Design review of a minibinder against MsrB

The target was peptide methionine sulfoxide reductase MsrB, an enzyme that repairs oxidized methionine. Its site was formed mostly by loops, with exposed aromatic side chains lying among several arginines.

Target sequence: MTNRDQWQQLDEEQYRVARCGGTERPFTGKYWDHKGDGTYVCVCCRAPLFDSRHKYDSGSGWPSFWQPAEGADIAELTDTSHGMARTEVRCGNCQAHLGHVFPDGPPPTGLRYCINSASLDFSPRGG

Starting binder, a helical protein of 84 residues: DKELERKIEILAEYAHELLQKFREGKLTQKEVGIKIWDKSEEVLGDDVAMERFYEVVIAEIKLVKKGIYSTAQEIFERMKKAVQ

Computed backbone of the complex, before any changes:
Amino acid sequence: MTNRDQWQQLDEEQYRVARCGGTERPFTGKYWDHKGDGTYVCVCCRAPLFDSRHKYDSGSGWPSFWQPAEGADIAELTDTSHGMARTEVRCGNCQAHLGHVFPDGPPPTGLRYCINSASLDFSPRGG
Amino acid sequence: DKELERKIEILAEYAHELLQKFREGKLTQKEVGIKIWDKSEEVLGDDVAMERFYEVVIAEIKLVKKGIYSTAQEIFERMKKAVQ
């Protein structure tokens, strides 16, 4: 089985976002207004990344979390090449692009993990 | 760089119009977000600046909800700062 066969599991938008670093159009993804109870996992490797209990409505048009799931392996890369620093968030297991983290989130962390739905899949709790 | 400033001016004036309509109840926050994203893509063609300008507009929506109404010039300066 080739690496090309593995990539055929992602649709075009998932590939563009998770592997090429693109950003989904706001309010078009599966999860910006999703209220299910469970775990958001990496679309590429299925590693757990975010918990629905940390999800909140930011109004941004993308799913937003005030922290990662407990024990999640999240990579953060800070880009200072423009006026304001932005911190990219990637899956720590497979390096899929997830989105960015901002310091304008709610208590208790003050953080907003602004994540593309195209980089996520959802695993319902209990089922 | 002068071309980028002209593009920012276009987007700031457009954003100001959208925020006025939001204030008047003629557009929802979602509609403003979609419209500014699509206009930014049309004017800029790409990606990183679009996200930064989008965030400026979302912050302006929060101000409007508090009864604070920025001028087009104030929005322009904030957008300019976001990409410097």

The binder met the site mainly through its second and third helices. The second lay along the target loop from Thr23 to Phe27, while the third reached the target's Ser60, Trp62, His82 and Arg86. All structures and binding outcomes described here came from prediction, and none was measured. Each design was compared with its parent sequence, the best one available at the time.

The first design made the swap Glu55Arg in the third helix, where the glutamate formed a salt bridge with the target's Arg86 and rested against its Phe102. For this variant, the interface was predicted to bind far worse. Arg55 kept neither contact and sat near the target's Arg112, and the binder moved, losing contacts with target residues Thr23 and Phe27. A positive charge was probably repelled in this arginine-rich area. The swap was dropped.

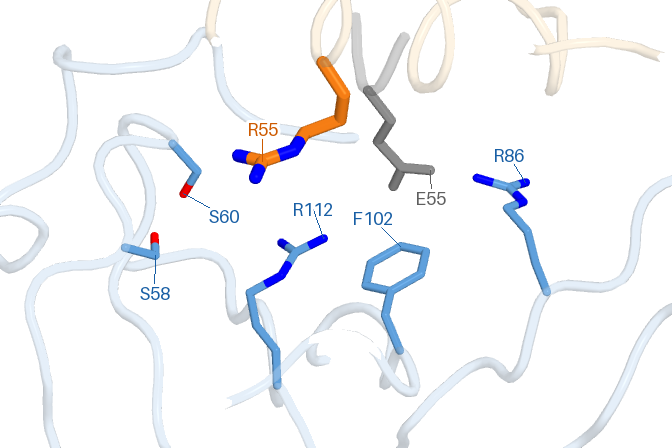
Glu55Arg, with the old side chain in gray, the new one in orange, and target residues Ser58, Ser60, Arg86, Phe102 and Arg112 in blue. In every panel, a dashed line is a polar contact in that particular model; some don't hold up in repeat predictions, and the text doesn't count them.

The next design paired Glu51Leu with Tyr54Phe in the same helix. Glu51 had a hydrogen bond to the target's Thr23 and a salt bridge to its Arg86. Tyr54 lay against target residues Pro26, Ser60 and Trp62 and hydrogen-bonded to the Ser60 backbone. After these swaps, the modelled binder held on far more loosely than the parent sequence. It settled differently, with Leu51 against the target's Trp62 and Phe54 keeping the ring contacts. Losing the polar bonds was the likely cost, though the blame could not be divided between the swaps. Neither was kept.

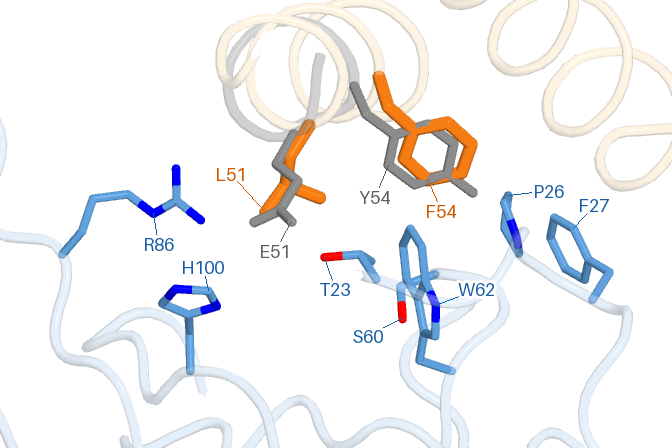
Glu51Leu and Tyr54Phe among target residues Thr23, Pro26, Phe27, Ser60, Trp62, Arg86 and His100.

Arg52Gln replaced a third-helix arginine that touched the target's His82, hydrogen-bonded to its Met84 backbone and pressed against its like-charged Arg86. The variant behaved in prediction as a binder equivalent to the parent sequence, which was retained. Gln52 contacted only the target's Arg86, so relief from repulsion may have been offset by the contacts given up.

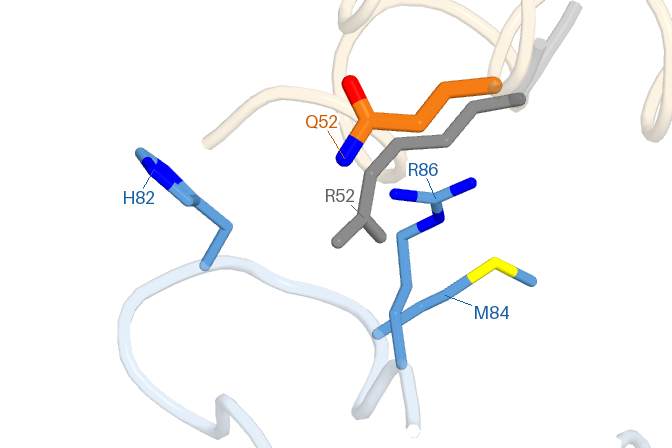
Arg52Gln beside the target's His82, Met84 and Arg86.

Val48Ile enlarged a residue near the start of the third helix that had no lasting contact with the target. Predicted recognition was about equal to that of the parent sequence. Isoleucine found no stable partner either, so its extra carbon apparently had nothing to contribute, and valine stayed.

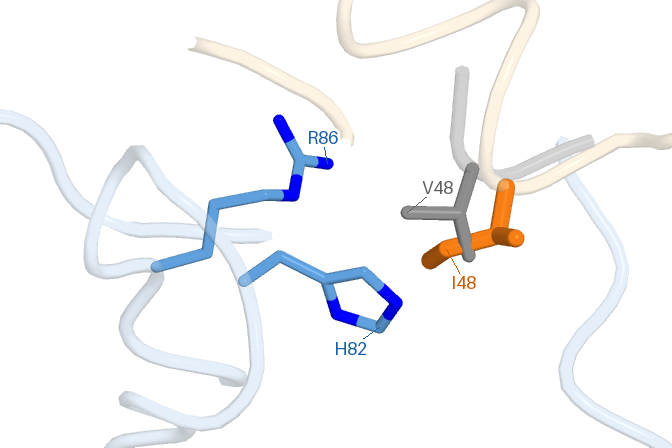
Val48Ile with the target's His82 and Arg86.

Ile34Phe changed a second-helix residue that leaned on the target's Phe27. With it installed, the design was expected to be a far inferior binder. Phe34 still met Phe27 and also reached the target's Arg25, so the contacts did not explain the loss. The larger, more rigid ring may have fitted the space poorly. Isoleucine was kept.

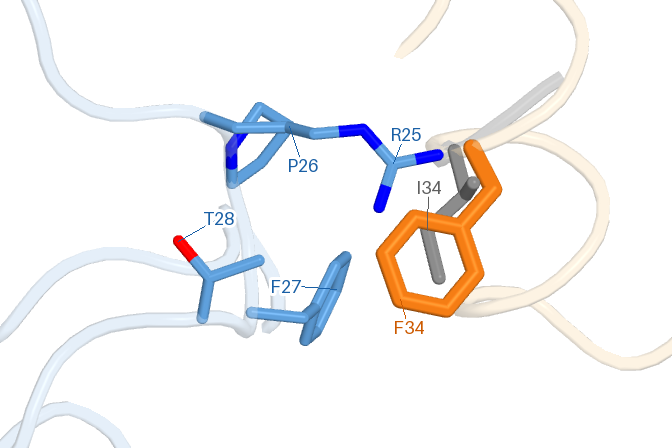
Ile34Phe next to target residues Arg25, Pro26, Phe27 and Thr28.

Asp38Arg reversed the charge of a second-helix residue that formed a salt bridge with the target's Arg25. For this variant, the computed interface bound much as before. Arg38 made no lasting contact, but the binder's Glu41, a helical turn away, took over the salt bridge, which probably compensated. The swap was not carried forward.

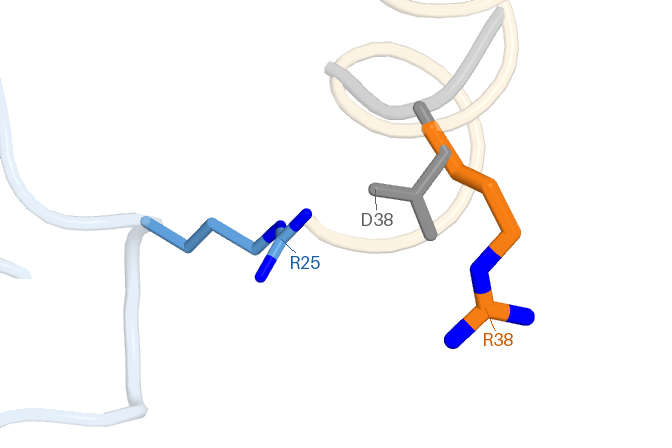
Asp38Arg and the target's Arg25.

Ile61Leu altered a third-helix position that did not engage the target. After the swap, the binder was predicted to hold on about as tightly as the parent sequence. Leucine likewise stayed clear of the target, as might be expected of a similar side chain outside the interface. The parent sequence was unchanged.

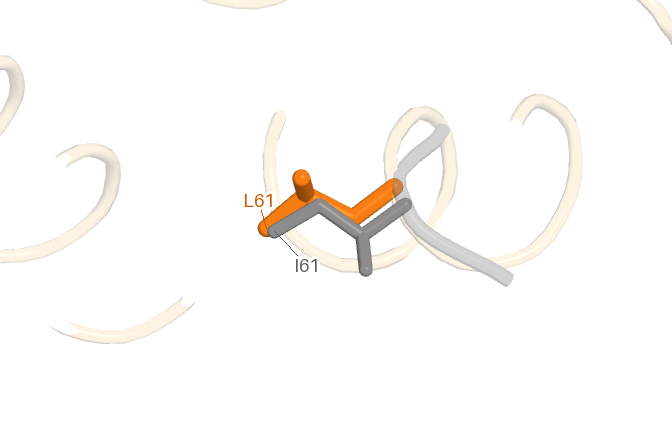
Ile61Leu, with no target residue near enough to be drawn.

Tyr54Val put a small branched side chain in place of the ring that lay against the target's Pro26, Ser60 and Trp62. The variant behaved as a severely compromised binder in the prediction. Val54 still reached Pro26 and Trp62, but lost both the contact and the hydrogen bond with Ser60, and the binder shifted. Both designs lacking the tyrosine hydroxyl had moved and fared badly, suggesting that it helped to seat the helix, although valine removed the ring as well. Tyrosine stayed.

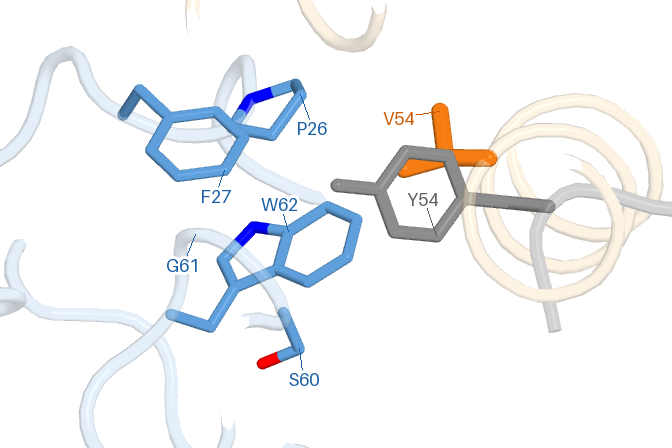
Tyr54Val among target residues Pro26, Phe27, Ser60, Gly61 and Trp62.

Arg52Leu returned to the arginine lying by the target's His82, Met84 backbone and Arg86. In this variant, predicted recognition was improved over the parent sequence. Leu52 nestled against all three residues. The binder's Glu55 also gained contact with the target's Met84, and its Ala82 formed backbone hydrogen bonds with the target's Gly83 and Met84. Glutamine had removed the charge without benefit, so the gain probably depended on adding a nonpolar surface that fitted this patch. This design became the parent sequence.

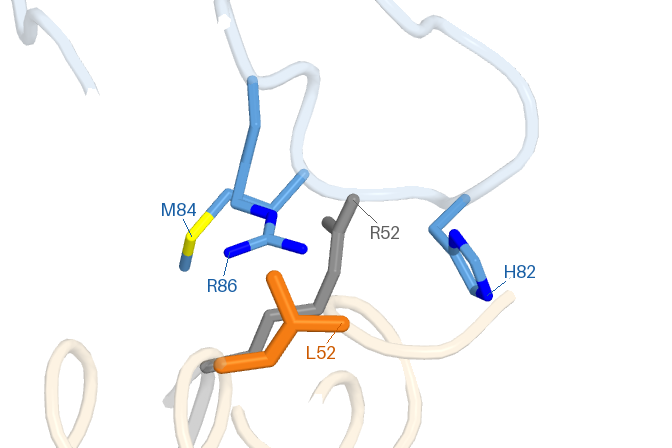
Arg52Leu beside the target's His82, Met84 and Arg86.

Asp47Glu lengthened an acidic side chain early in the third helix that had only grazed the target's Gly22. With it installed, the design was computed to be a superior binder. Glu47 formed a salt bridge with the target's Arg16, lay against its Gly22 and Thr23, and hydrogen-bonded to the Thr23 backbone. Since the charge was the same, the extra methylene most likely brought the carboxylate within reach of these partners. The swap joined Leu52 in the parent sequence.

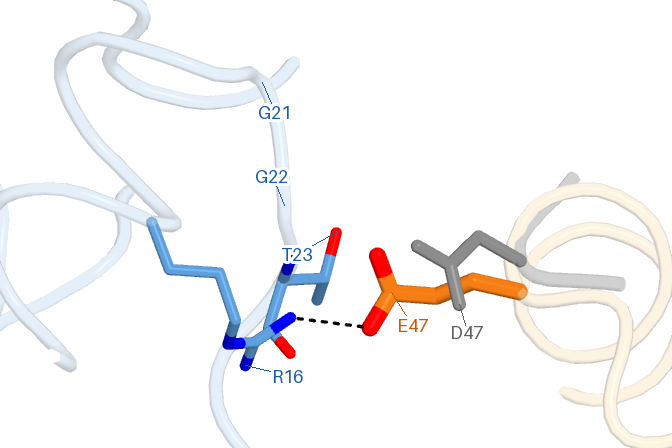
Asp47Glu with target residues Arg16, Gly21, Gly22 and Thr23.

Gln29Met changed a second-helix residue that touched the target's Gly59 and hydrogen-bonded to its backbone. For this variant, the interface was predicted to bind far worse. Met29 lay against the target's Phe27 instead, and the binder took up a different position, gaining some contacts but breaking the bridge from its Glu47 to the target's Arg16. Methionine cannot reproduce an amide's hydrogen bonding, which had probably anchored this end of the helix. Glutamine was retained.

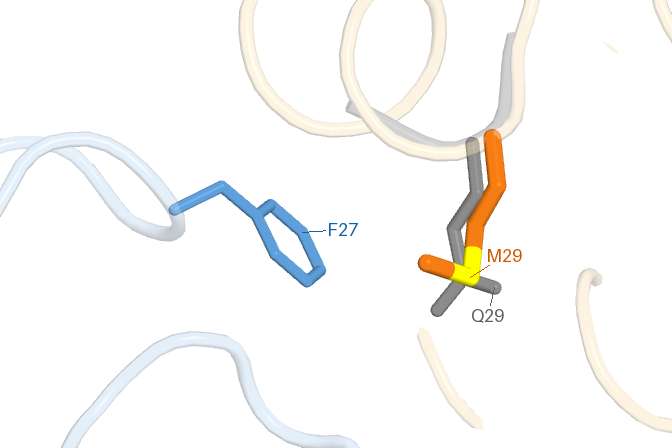
Gln29Met near the target's Phe27, with the old binder overlaid on the new pose.

Ala82Asp added a charge in the fourth helix, where the alanine touched the target's Met84 and made backbone-to-backbone hydrogen bonds with its Gly83 and Met84. Afterwards, the modelled binder held on about as tightly as the parent sequence. Asp82 preserved those interactions, presumably because main-chain bonds depend little on the side chain, while nearby contacts rearranged. The swap was left out.

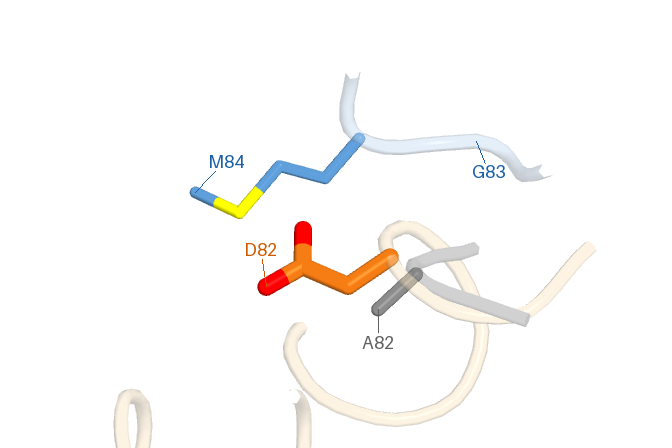
Ala82Asp alongside the target's Gly83 and Met84.

Gly33Leu in the second helix came together with Ile58Leu in the third. Gly33 had been only marginally in contact with the target's Pro26, and Ile58 with its Ser60. The variant behaved in prediction as an improved binder. Leu33 rested on the target's Phe27 and Leu58 made fuller contact with Ser60, although the binder's Gln29 sat less snugly against the target's Gly59. Better filling of the interface was the likely reason, and leucine also favors a helix more than glycine does. Neither swap was tested alone, and both entered the parent sequence.

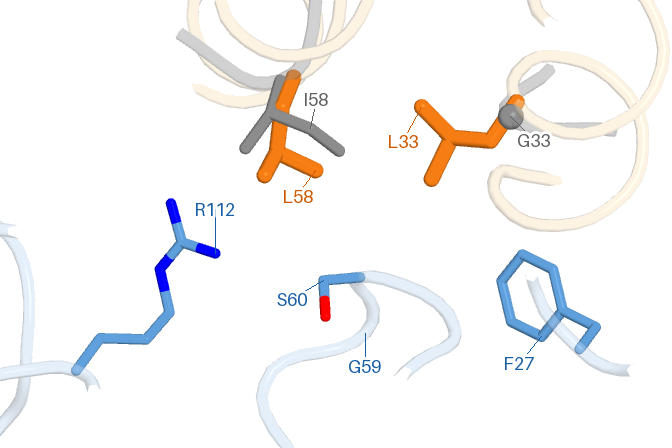
Gly33Leu and Ile58Leu with target residues Phe27, Gly59, Ser60 and Arg112.

Val48Lys and Leu52Ile changed neighboring turns of the third helix. Val48 now brushed the target's His82 and Arg86, while Leu52 sat against both of these and the target's Met84. Predicted recognition was far poorer than in the parent sequence. Neither new side chain held a contact, and the binder's Tyr54 drew back from the target's Ser60. Repulsion between lysine and Arg86 was plausible, but this design alone could not separate that from the altered branching at position 52. The pair was discarded.

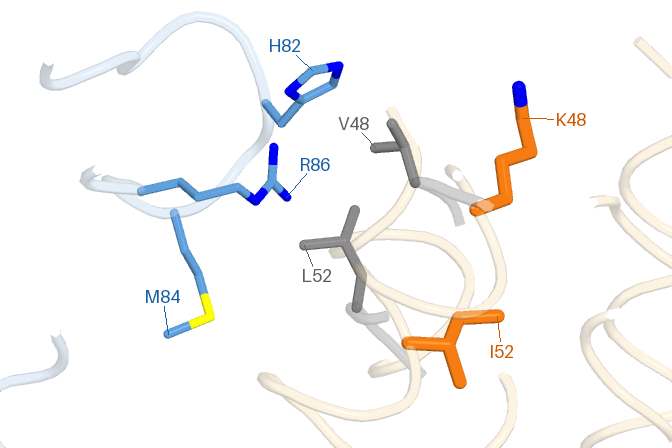
Val48Lys and Leu52Ile near the target's His82, Met84 and Arg86.

Another design combined Lys30Trp, at a second-helix residue touching the target's Phe27, with Leu52Gln, facing its His82, Met84 and Arg86. With both installed, it was expected to be an inferior binder. Trp30 still met Phe27, but Gln52 lost His82, and the binder's Glu47 fitted less closely to the target's Gly22 and Thr23. The earlier results at position 52 suggested that giving up leucine contributed, though the tryptophan could not be cleared. Neither swap was adopted.

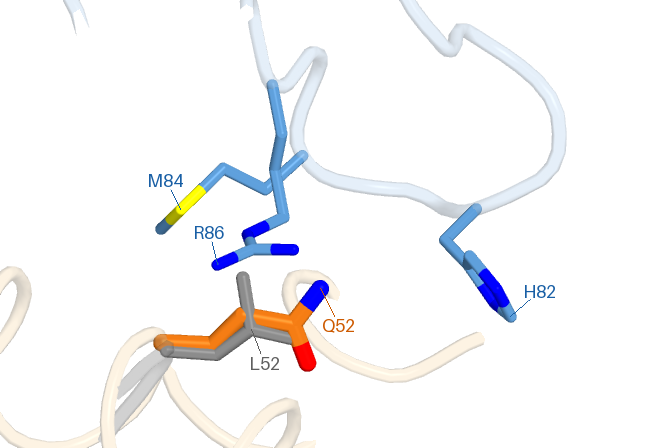
Leu52Gln beside the target's His82, Met84 and Arg86.

Leu52Ile was then made alone, at the same patch of target residues His82, Met84 and Arg86. For this variant, the computed interface bound about as well as that of the parent sequence, which kept its leucine. Isoleucine touched the same residues, so the patch seemed to accept either aliphatic shape. By inference, the large loss in the earlier pair came from Val48Lys, alone or in combination with the isoleucine.

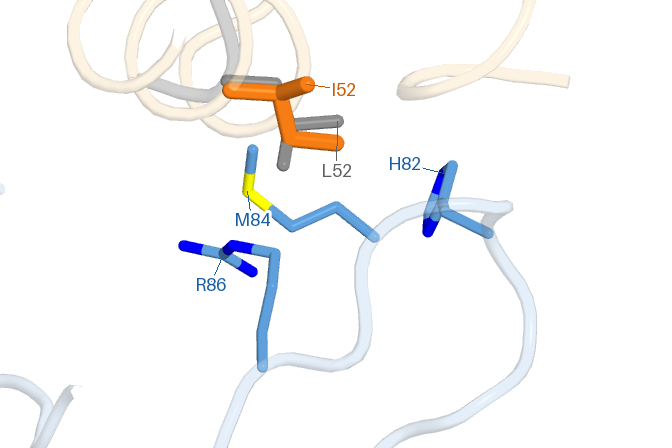
Leu52Ile with the target's His82, Met84 and Arg86.

Val83Gln and Gln84Thr altered the binder's C-terminus, where both residues skimmed the target's His82 and Gly83, and Gln84 also its Ser81. After these swaps, the binder was predicted to hold on about as tightly as the parent sequence. The new residues stayed at the fringe of that loop, probably too lightly engaged for their identity to matter, and were not kept.

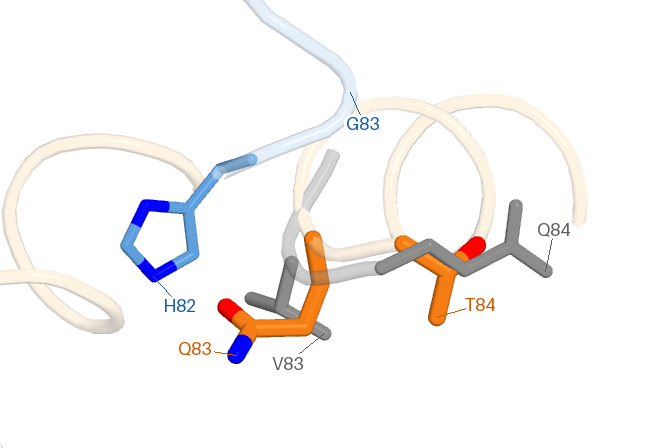
Val83Gln and Gln84Thr by the target's His82 and Gly83.

The best design overall carried Gly33Leu, Asp47Glu, Arg52Leu and Ile58Leu. It was predicted to bind far better than the starting binder, and its interface was modelled with confidence.

Final sequence: DKELERKIEILAEYAHELLQKFREGKLTQKEVLIKIWDKSEEVLGDEVAMELFYEVVLAEIKLVKKGIYSTAQEIFERMKKAVQ

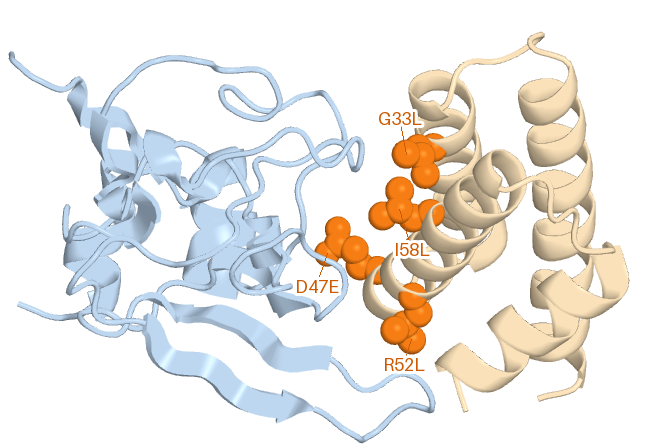
The whole final complex, with the target in pale blue, the binder in pale orange and the side chains that differ from the start as orange spheres.

The predictions favored a binder with a nonpolar center. Its Trp37, which was never varied, and Tyr54 lay against the target's Pro26 and Trp62, while its Lys30, Leu33 and Ile34 gathered around the target's Phe27. Leucines at binder positions 33 and 58 were favored as a pair. Position 52 did best with leucine or isoleucine against the target's His82, Met84 and Arg86.

Around that center, the predictions favored hydrogen bonds to the target's loop backbones, from binder Gln29 to Gly59, from binder Tyr54 to Ser60, and from the main chain of binder residue 82 to Gly83 and Met84. They also favored acidic side chains on the third helix long enough to reach the target's arginines. In the final model, the binder's Glu47 paired with Arg16, Glu51 with Arg86 and Glu55 with Arg112, while its Lys62 paired with the target's Asp104. Binder positions 38, 61, 82, 83 and 84 tolerated the swaps tried. The changes to avoid, as predicted, were a positive charge at 55 and probably at 48, phenylalanine at 34, and nonpolar replacements that gave up the polar bonds at 29, at 54, or at 51 and 54 together.